The nanobody in this study covers a mostly helical patch on a RidA family protein from Pseudonocardiaceae. Small and hydrophobic side chains line the middle of the patch, a helix runs out into a loop at one end, and charged residues sit around the rim.

Target sequence: MAIVSAHSFGFEAEKTYGYSQSYRVGDTVHVSGQLAWDADGNFVEGTFADQVERTFANIDRVLAHYGAGREQIVQDFTVVVDLPTWFGEFSALHVAYYGDHRPASTICGVVALAFPGQLVEINAVLALGA

Starting nanobody: QVQLQESGGGLVQAGGSLRLSCAASGRTSKINVMAWFRQTPGKEREFVAAILWKNGFALYADSVKGRLTISRGNAKNTVSLQMNVLKPDDTAVYYCAAYISEGGRTYKYWGQGTQVTVSS

Predicted starting complex, target first:
């Protein structure tokens, strides 16, 4: 029987807009797009690097909930406002985050994200049995 | 656990060149990215370039492509930033950074910075 469970940070927006922070099906976890929010779900303005670092810290928060490491992220998908400006910096931060681990990755440029001043958002898929 | 020392800054005329260097010491075997940033008074530090340590691949801020080149230096655990056709807008403190990913955490180390001043 496969485990099926949703995970919440407790943000009011999760109820209002109808989503979970992650969703586990068996040994696979689908991580909703993380962004530069604080522990209460407020967007934290900052430089591109500040936002990427906070976004990865929030992915680490999801990993911690499952007792997982970054090596168990098998896929990530990144969206960036004004990708040509930020591609070099994001690529460096992405390598710095994963070290020797190389997940299946996509990066796309987008016109806008949910919060004014938001530049980056990352979702992920985890494999817990790996 | 990593110490970074920049050198090569100074005063240069517009159109000139400089070569910055950064030497890493300490626990350097775990460095996976080395980078250059710059900062002008009143602004945030700005990414300039990075080198992926394992394969030597270089990444650049869009604004500096074609003028600045990051590479591994001649000495062990060194990176260089070759800066050509310098403009007054390139005046800044240039910082070396190193990234280490270990134990599920990412650590960032900074050098003390080296001043580059480009006069007209």
């Amino acid at each position: 029987m496969a485990i099926v469970s949703a995970h919440s940070f407790g943000f009011e927006a999760e109820k209002t807009y109808g989503y979970s922070q992650s969703y586990r099906v068996g040994d696979t976890v689908h991580v909703s797009g993380q962004l530069a929010w604080d522990a209460d779900g407020n967007f934290v303005e900052g430089t591109f690097a500040d936002q990427v670092e906070r976004t990865f810290a929030n992915i680490d928060r999801v990993l911690a909930h499952y007792g997982a490491g970054r090596e168990q992220i098998v896929q990530d998908f990144t969206v960036v406002v004004d990708l040509p400006t930020w591609f070099g910096e994001f690529s460096a931060l992405h390598v710095a985050y994963y070290g020797d681990h190389r997940p299946a990755s996509t990066i796309c440029g987008v016109v806008a994200l949910a919060f004014p001043g938001q530049l980056v958002e990352i979702n992920a898929v985890l494999a817990l049995g790996a | 656990q990593v110490q970074l020392q920049e050198s090569g800054g100074g005063l240069v005329q517009a159109g000139g060149s400089l070569r910055l260097s950064c030497a890493a010491s300490g626990r350097t075997s775990k460095i996976n990215v080395m980078a250059w940033f710059r900062q002008t008074p009143g602004k945030e530090r700005e990414f300039v370039a990075a080198i992926l340590w394992k394969n030597g691949f270089a990444l650049y801020a869009d604004s500096v492509k074609g003028r600045l080149t990051i590479s591994r230096g001649n000495a062990k655990n060194t990176v260089s930033l070759q800066m050509n056709v310098l403009k007054p807008d390139d005046t800044a403190v240039y910082y070396c950074a190193a990234y280490i990913s270990e134990g599920g955490r990412t650590y960032k180390y900074w050098g003390q910075g080296t001043q580059v001043t480009v006069s007209s």

Every structure and every verdict on binding here comes from computation, with nothing measured. Residues are numbered sequentially along each chain, rather than by an antibody scheme. Each variant is built on the current lead, the best design so far, and compared with it.

## L59F

Leu59, in the binder's CDR2 loop, rests against the target helix at Gly88, Ser91 and Ala92. Is L59F likely to reinforce the interaction? No, it is predicted to undermine it. Phenylalanine keeps Gly88 and Ser91 but loses Ala92, which suggests that a flat ring fits this surface less well than branched leucine.

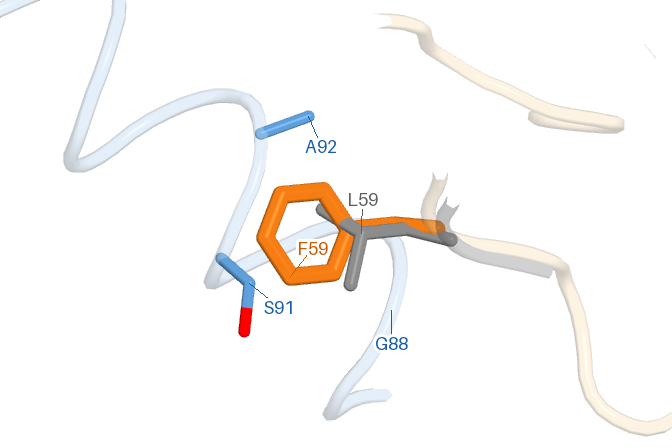
L59F beside target Gly88, Ser91 and Ala92, with the old side chain gray, the new one orange and the target blue. Only one of the repeated predictions is pictured each time, with dashes for its possible hydrogen bonds; the text goes by what most predictions agree on, which may be fewer bonds.

## S101Y

Ser101 in CDR3 hydrogen-bonds to the backbone of target Tyr97. What does S101Y do for binding? It improves it in the prediction, and this variant becomes the current lead.

The tyrosine lies against target Tyr97, Tyr98 and Gly99, probably burying surface that serine cannot reach. Elsewhere, binder Asn32 and Thr106 gain hydrogen bonds to the backbones of target Val95 and Ala96, respectively, while binder Gly104 loses its backbone bond to target Arg70.

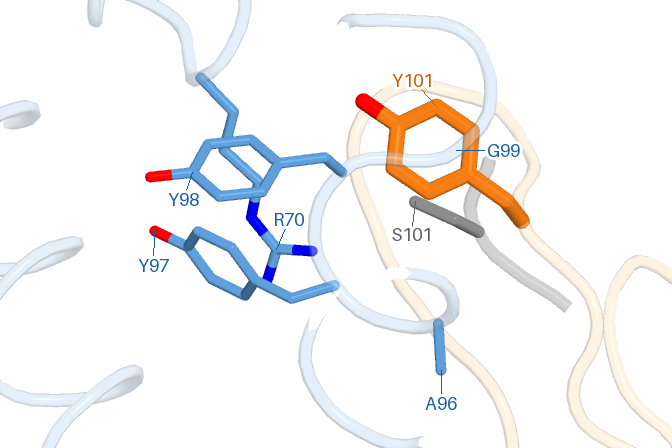
S101Y with target Tyr97, Tyr98 and Gly99.

## L59Y

Binder Leu59 still meets target Gly88, Ser91 and Ala92. If we swap in L59Y, does the binder hold on any differently? Yes, its predicted hold is far weaker. No reliable bound arrangement emerges, though the result fits a preference for leucine over aromatic rings here.

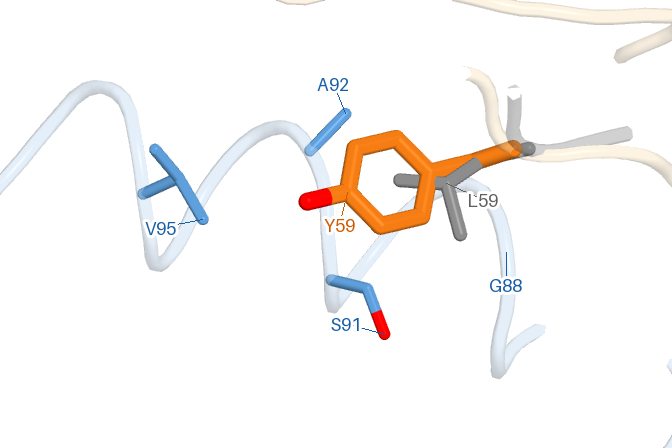
L59Y with target Gly88, Ser91, Ala92 and Val95.

## L52F

Leu52 in CDR2 leans on target Val95. How would L52F change the interaction? It would be expected to weaken it greatly. The binder can no longer be placed with confidence, perhaps because the rigid ring crowds a close hydrophobic contact.

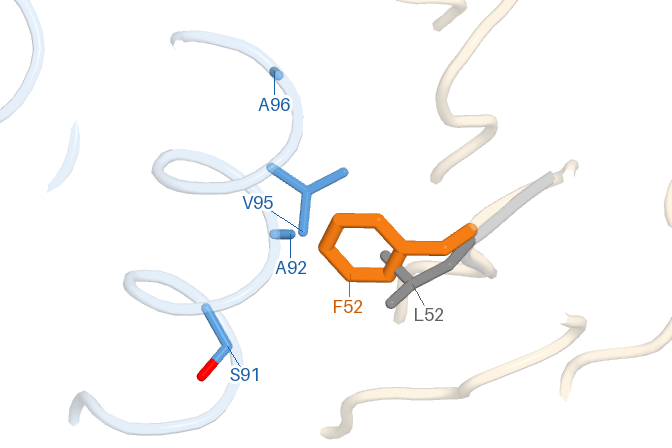
L52F overlaid on the earlier pose, near target Ala92 and Val95.

## G104W

Gly104 in CDR3 only grazes target Arg70. Is G104W likely to strengthen the interface? No, predicted binding falls sharply, and the binder's position becomes uncertain. Tryptophan's broad ring system may be hard to fit into this loop, but there are no dependable contacts to confirm that.

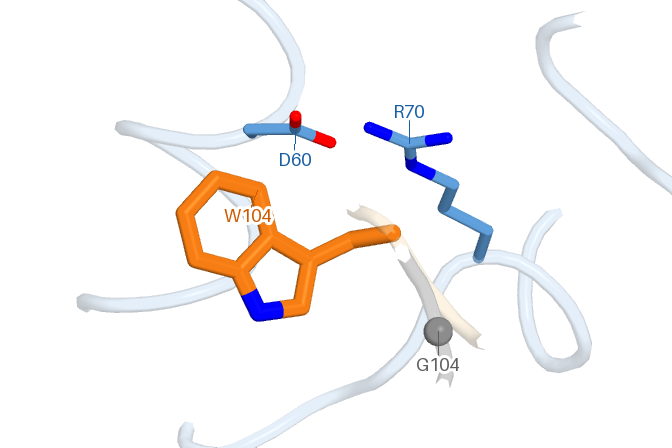
G104W overlaid on the earlier pose, near target Asp60 and Arg70.

## G104V and T106N

While binder Gly104 skims target Arg70, nearby Thr106 hydrogen-bonds to that arginine and to the backbone of target Ala96, which it also rests against. What do G104V and T106N do to binding? They severely impair it in the model, leaving no trustworthy pose. Valine may restrict the loop, or asparagine may miss threonine's bonds; the effects cannot be separated.

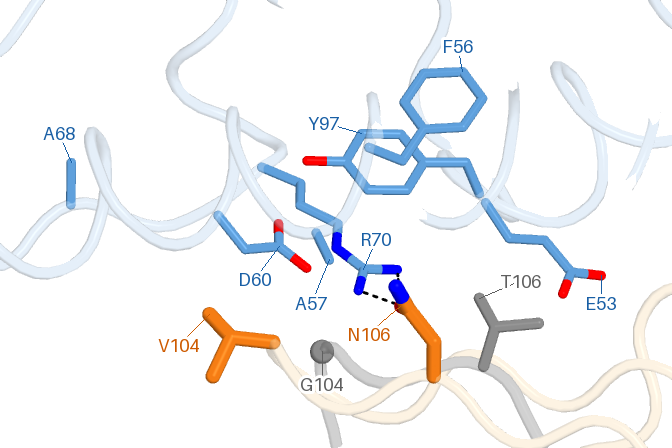
G104V and T106N with target residues including Arg70 and Tyr97.

## N32Y

Asn32 in CDR1 hydrogen-bonds to the backbone of target Val95. With N32Y, does the binder grip differently? Yes, it is predicted to lose much of its grip. The complex is poorly defined, and tyrosine is plausibly too long to reproduce the short amide's bond.

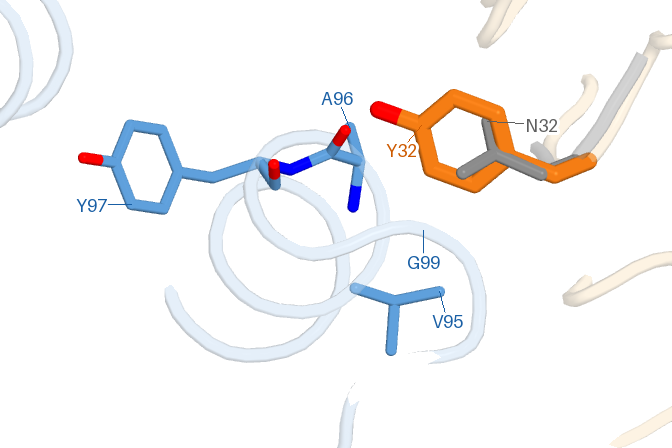
N32Y overlaid on the earlier pose, near target Val95, Ala96 and Gly99.

## I100V

Ile100 in CDR3 makes no consistent contact with the target. How would I100V affect the interaction? It would strengthen it, according to the prediction, so the substitution joins S101Y in the current lead. Valine has no steady target partner either, and the contacts do not explain the gain.

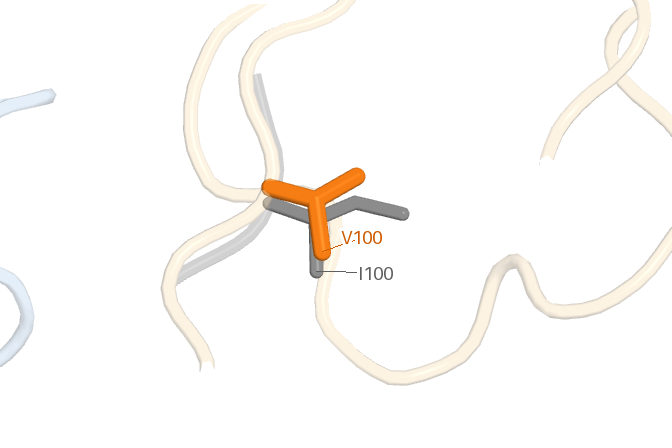
I100V, with no target residue close enough to draw.

## Y99E and Y101L

In CDR3, Tyr99 covers target Leu93 and Ala96, and Tyr101 covers target Tyr97 through Gly99. Are Y99E and Y101L likely to reinforce binding? No, they are predicted to undermine it badly, with no convincing pose. Both rings are gone and a charge arrives beside hydrophobic surface, and either change could be costly.

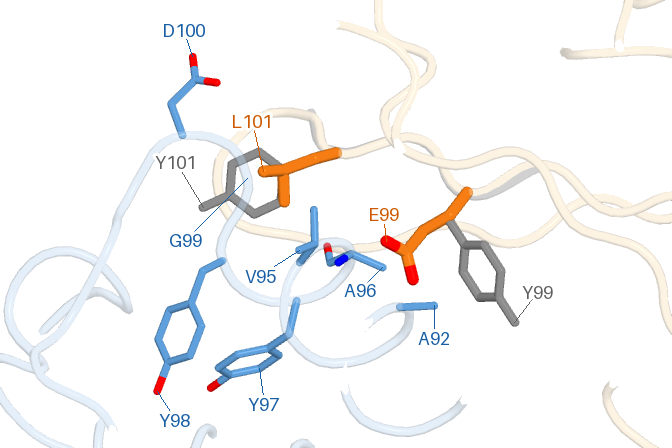
Y99E and Y101L overlaid on the earlier pose, along target Val95 through Asp100.

## K54Y and T106V

Lys54 in CDR2 forms a salt bridge with target Asp100, and binder Thr106 bonds to target Arg70 and Ala96. What is the effect of K54Y with T106V? Computed binding is much poorer, and the binder has no settled placement. The pair removes a positive charge and threonine's hydroxyl, so lost polar contacts are a likely cause, though neither substitution is tested alone.

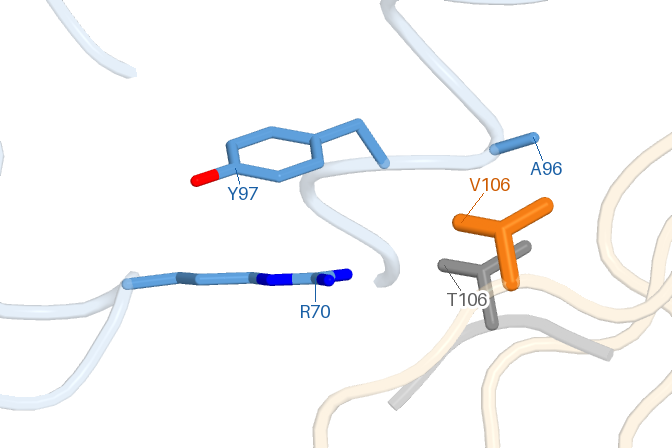
T106V with target Arg70, Ala96 and Tyr97.

## Y101V

Binder Tyr101 spans target Tyr97, Tyr98 and Gly99. If we swap in Y101V, does the hold change? Yes, it loosens in the prediction. Valine retains only Gly99, apparently lacking the ring's reach. Binder Asn32 also moves its hydrogen bond from the backbone of target Val95 to that of Ala96, while settling against Val95.

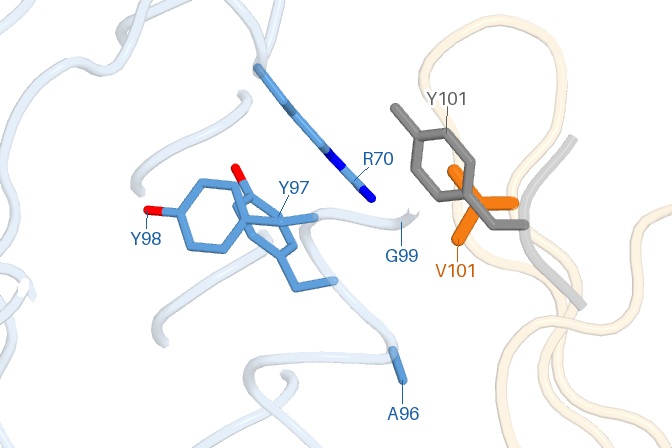
Y101V with target Tyr97, Tyr98 and Gly99.

## A58G and R105K

Ala58 in CDR2 has no lasting target contact, and Arg105 in CDR3 just brushes target Arg70. How would A58G and R105K change the interaction? They are predicted to strengthen it, and both carry forward into the current lead. Glycine makes no steady contact and lysine remains marginal, so the contacts reveal neither the cause nor which substitution matters.

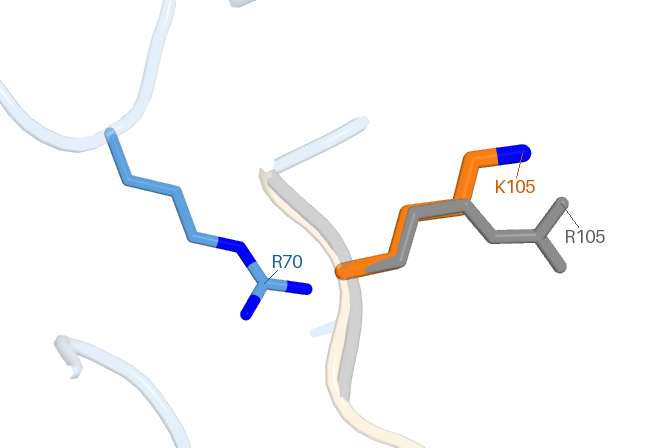
R105K with target Arg70.

## L59Y and Y99P

Binder Leu59 sits on target Gly88, Ser91 and Ala92, and binder Tyr99 on target Leu93 and Ala96. Is the interaction likely to be reinforced by L59Y with Y99P? No, the modelled interaction is far weaker.

The pose shifts: Tyr59 keeps leucine's partners, but Pro99 reaches only Ala96. Binder Tyr101 leaves target Tyr98 and Gly99 for Phe56, Ala96 and the Leu93 backbone, and binder Thr106 loses its bond to target Arg70. Proline may reshape CDR3, although L59Y alone is already very damaging in an earlier lead.

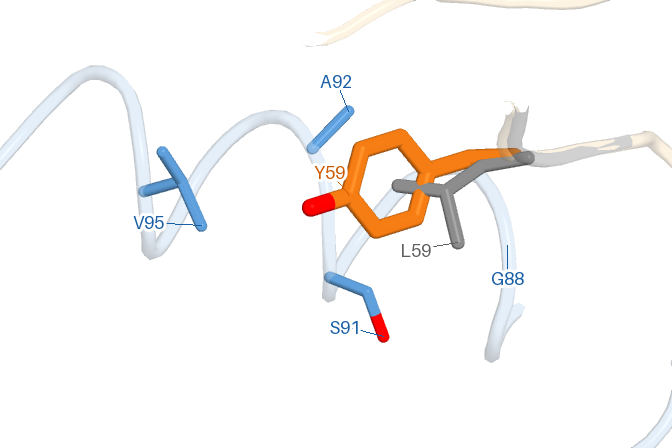
L59Y with target Gly88, Ser91, Ala92 and Val95.

## V33F

Val33 in CDR1 nestles against target Val95 and Ala96. What does V33F mean for binding? It is predicted to impair it heavily. No clear pose is found, possibly because the larger ring holds the nanobody away from the helix.

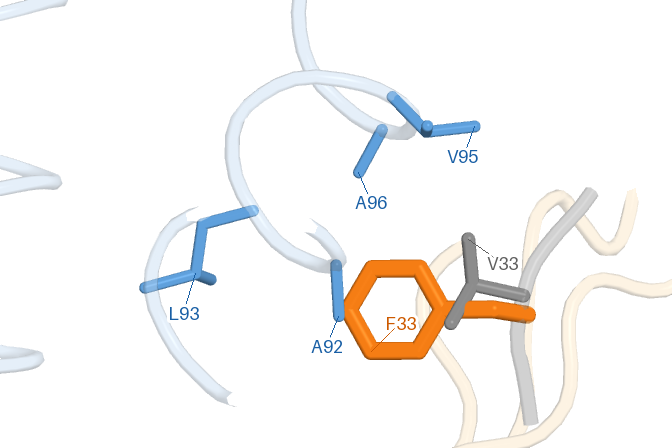
V33F with target Ala92, Leu93, Val95 and Ala96.

## A50W and Y101S

Ala50 in CDR2 scarcely reaches target Ala92, while binder Tyr101 now contacts target Arg70 as well as Tyr97 through Gly99. Does the binder hold on differently with A50W and Y101S? Yes, its expected hold is much worse, and its placement is unreliable. Serine gives up the ring's packing and tryptophan may crowd the helix, but their shares of the loss are unknown.

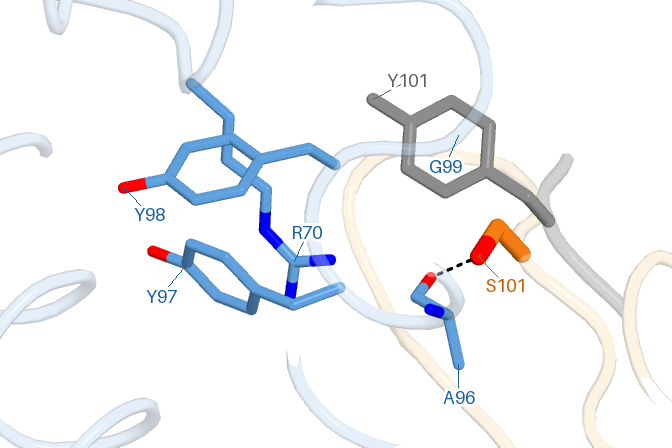
Y101S with target Arg70 and Ala96 through Gly99.

## Y101V and K105R

Binder Tyr101 lies across target Arg70 and Tyr97 through Gly99, and binder Lys105 lightly touches Arg70. How would Y101V with K105R alter the interaction? It would weaken it considerably in the model. Valine again keeps only Gly99, while the restored arginine stays peripheral. Lost packing probably contributes, as with Y101V alone.

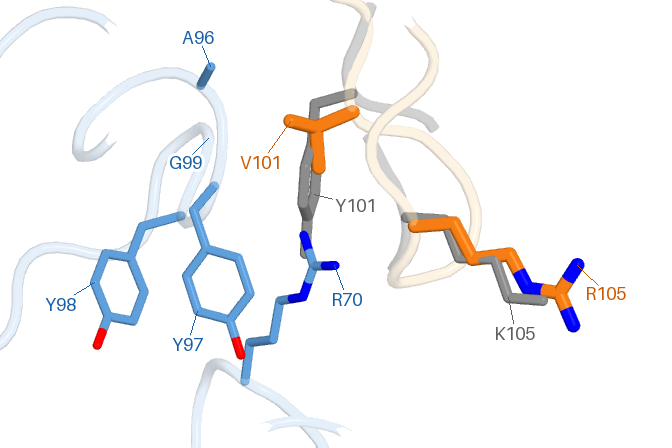
Y101V and K105R with target Arg70 and Ala96 through Gly99.

## Y99I

Binder Tyr99 presses against target Leu93 and Ala96. Is Y99I likely to firm up the interface? No, predicted binding drops steeply, and no dependable pose remains. Isoleucine is hydrophobic, so the site seems to need something more, perhaps tyrosine's length or flat shape.

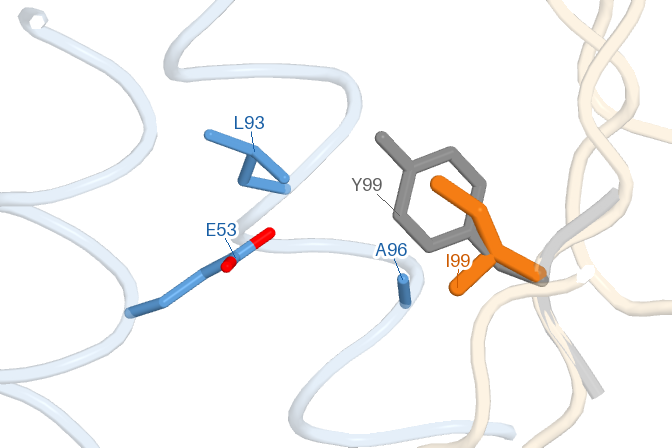
Y99I with target Glu53, Leu93 and Ala96.

## Y101H and G104R

Binder Tyr101 contacts target Arg70 and Tyr97 through Gly99, with binder Gly104 at the edge of Arg70. What do Y101H and G104R do for binding? They impair it in the prediction.

Histidine keeps Tyr98 and Gly99 and bonds to the Tyr97 backbone, but no longer packs against Arg70 or Tyr97. The new arginine hydrogen-bonds to the backbone of target Ala68 and, through its own backbone, to Arg70. These added bonds seemingly fail to repay the lost packing, though neither substitution is isolated.

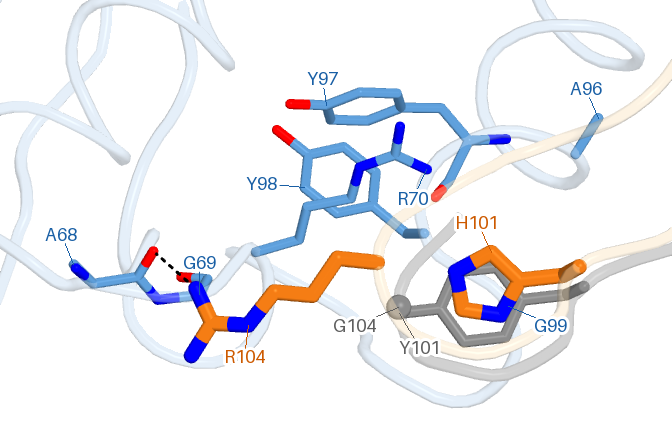
Y101H and G104R with target Ala68, Arg70 and Tyr97 through Gly99.

## What the target favors

The best design overall carries A58G, I100V, S101Y and R105K, and its predicted binding is far better than that of the starting nanobody.

Final sequence: QVQLQESGGGLVQAGGSLRLSCAASGRTSKINVMAWFRQTPGKEREFVAAILWKNGFGLYADSVKGRLTISRGNAKNTVSLQMNVLKPDDTAVYYCAAYVYEGGKTYKYWGQGTQVTVSS

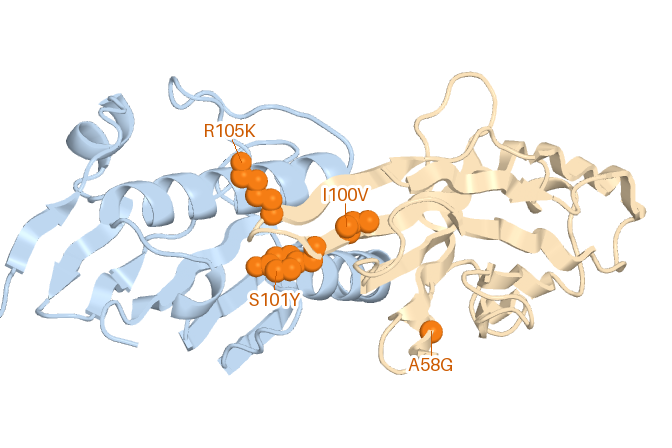
The final complex, with the target pale blue, the binder pale orange and the side chains that differ from the start as orange spheres.

The predictions favor tyrosines at binder positions 99 and 101, the first over target Leu93 and Ala96, the second across target Arg70 and Tyr97 through Gly99. Along the helix, they favor the binder's aliphatic Val33, Leu52 and Leu59. Binder Val100 and the Gly58 and Lys105 pair are also preferred, for reasons the contacts leave open.

Around this core, the favored design keeps short polar side chains, Asn32 and Thr106, for hydrogen bonds to the target backbone, and a positive Lys54 opposite target Asp100. Binder Lys108 pairs with target Glu53, and framework Glu44 and Phe47 add packing, although no variant tests those positions.

The predictions argue against aromatic bulk at binder positions 32, 33, 52 and 59, tryptophan at 104, and trading either interface tyrosine for a smaller side chain.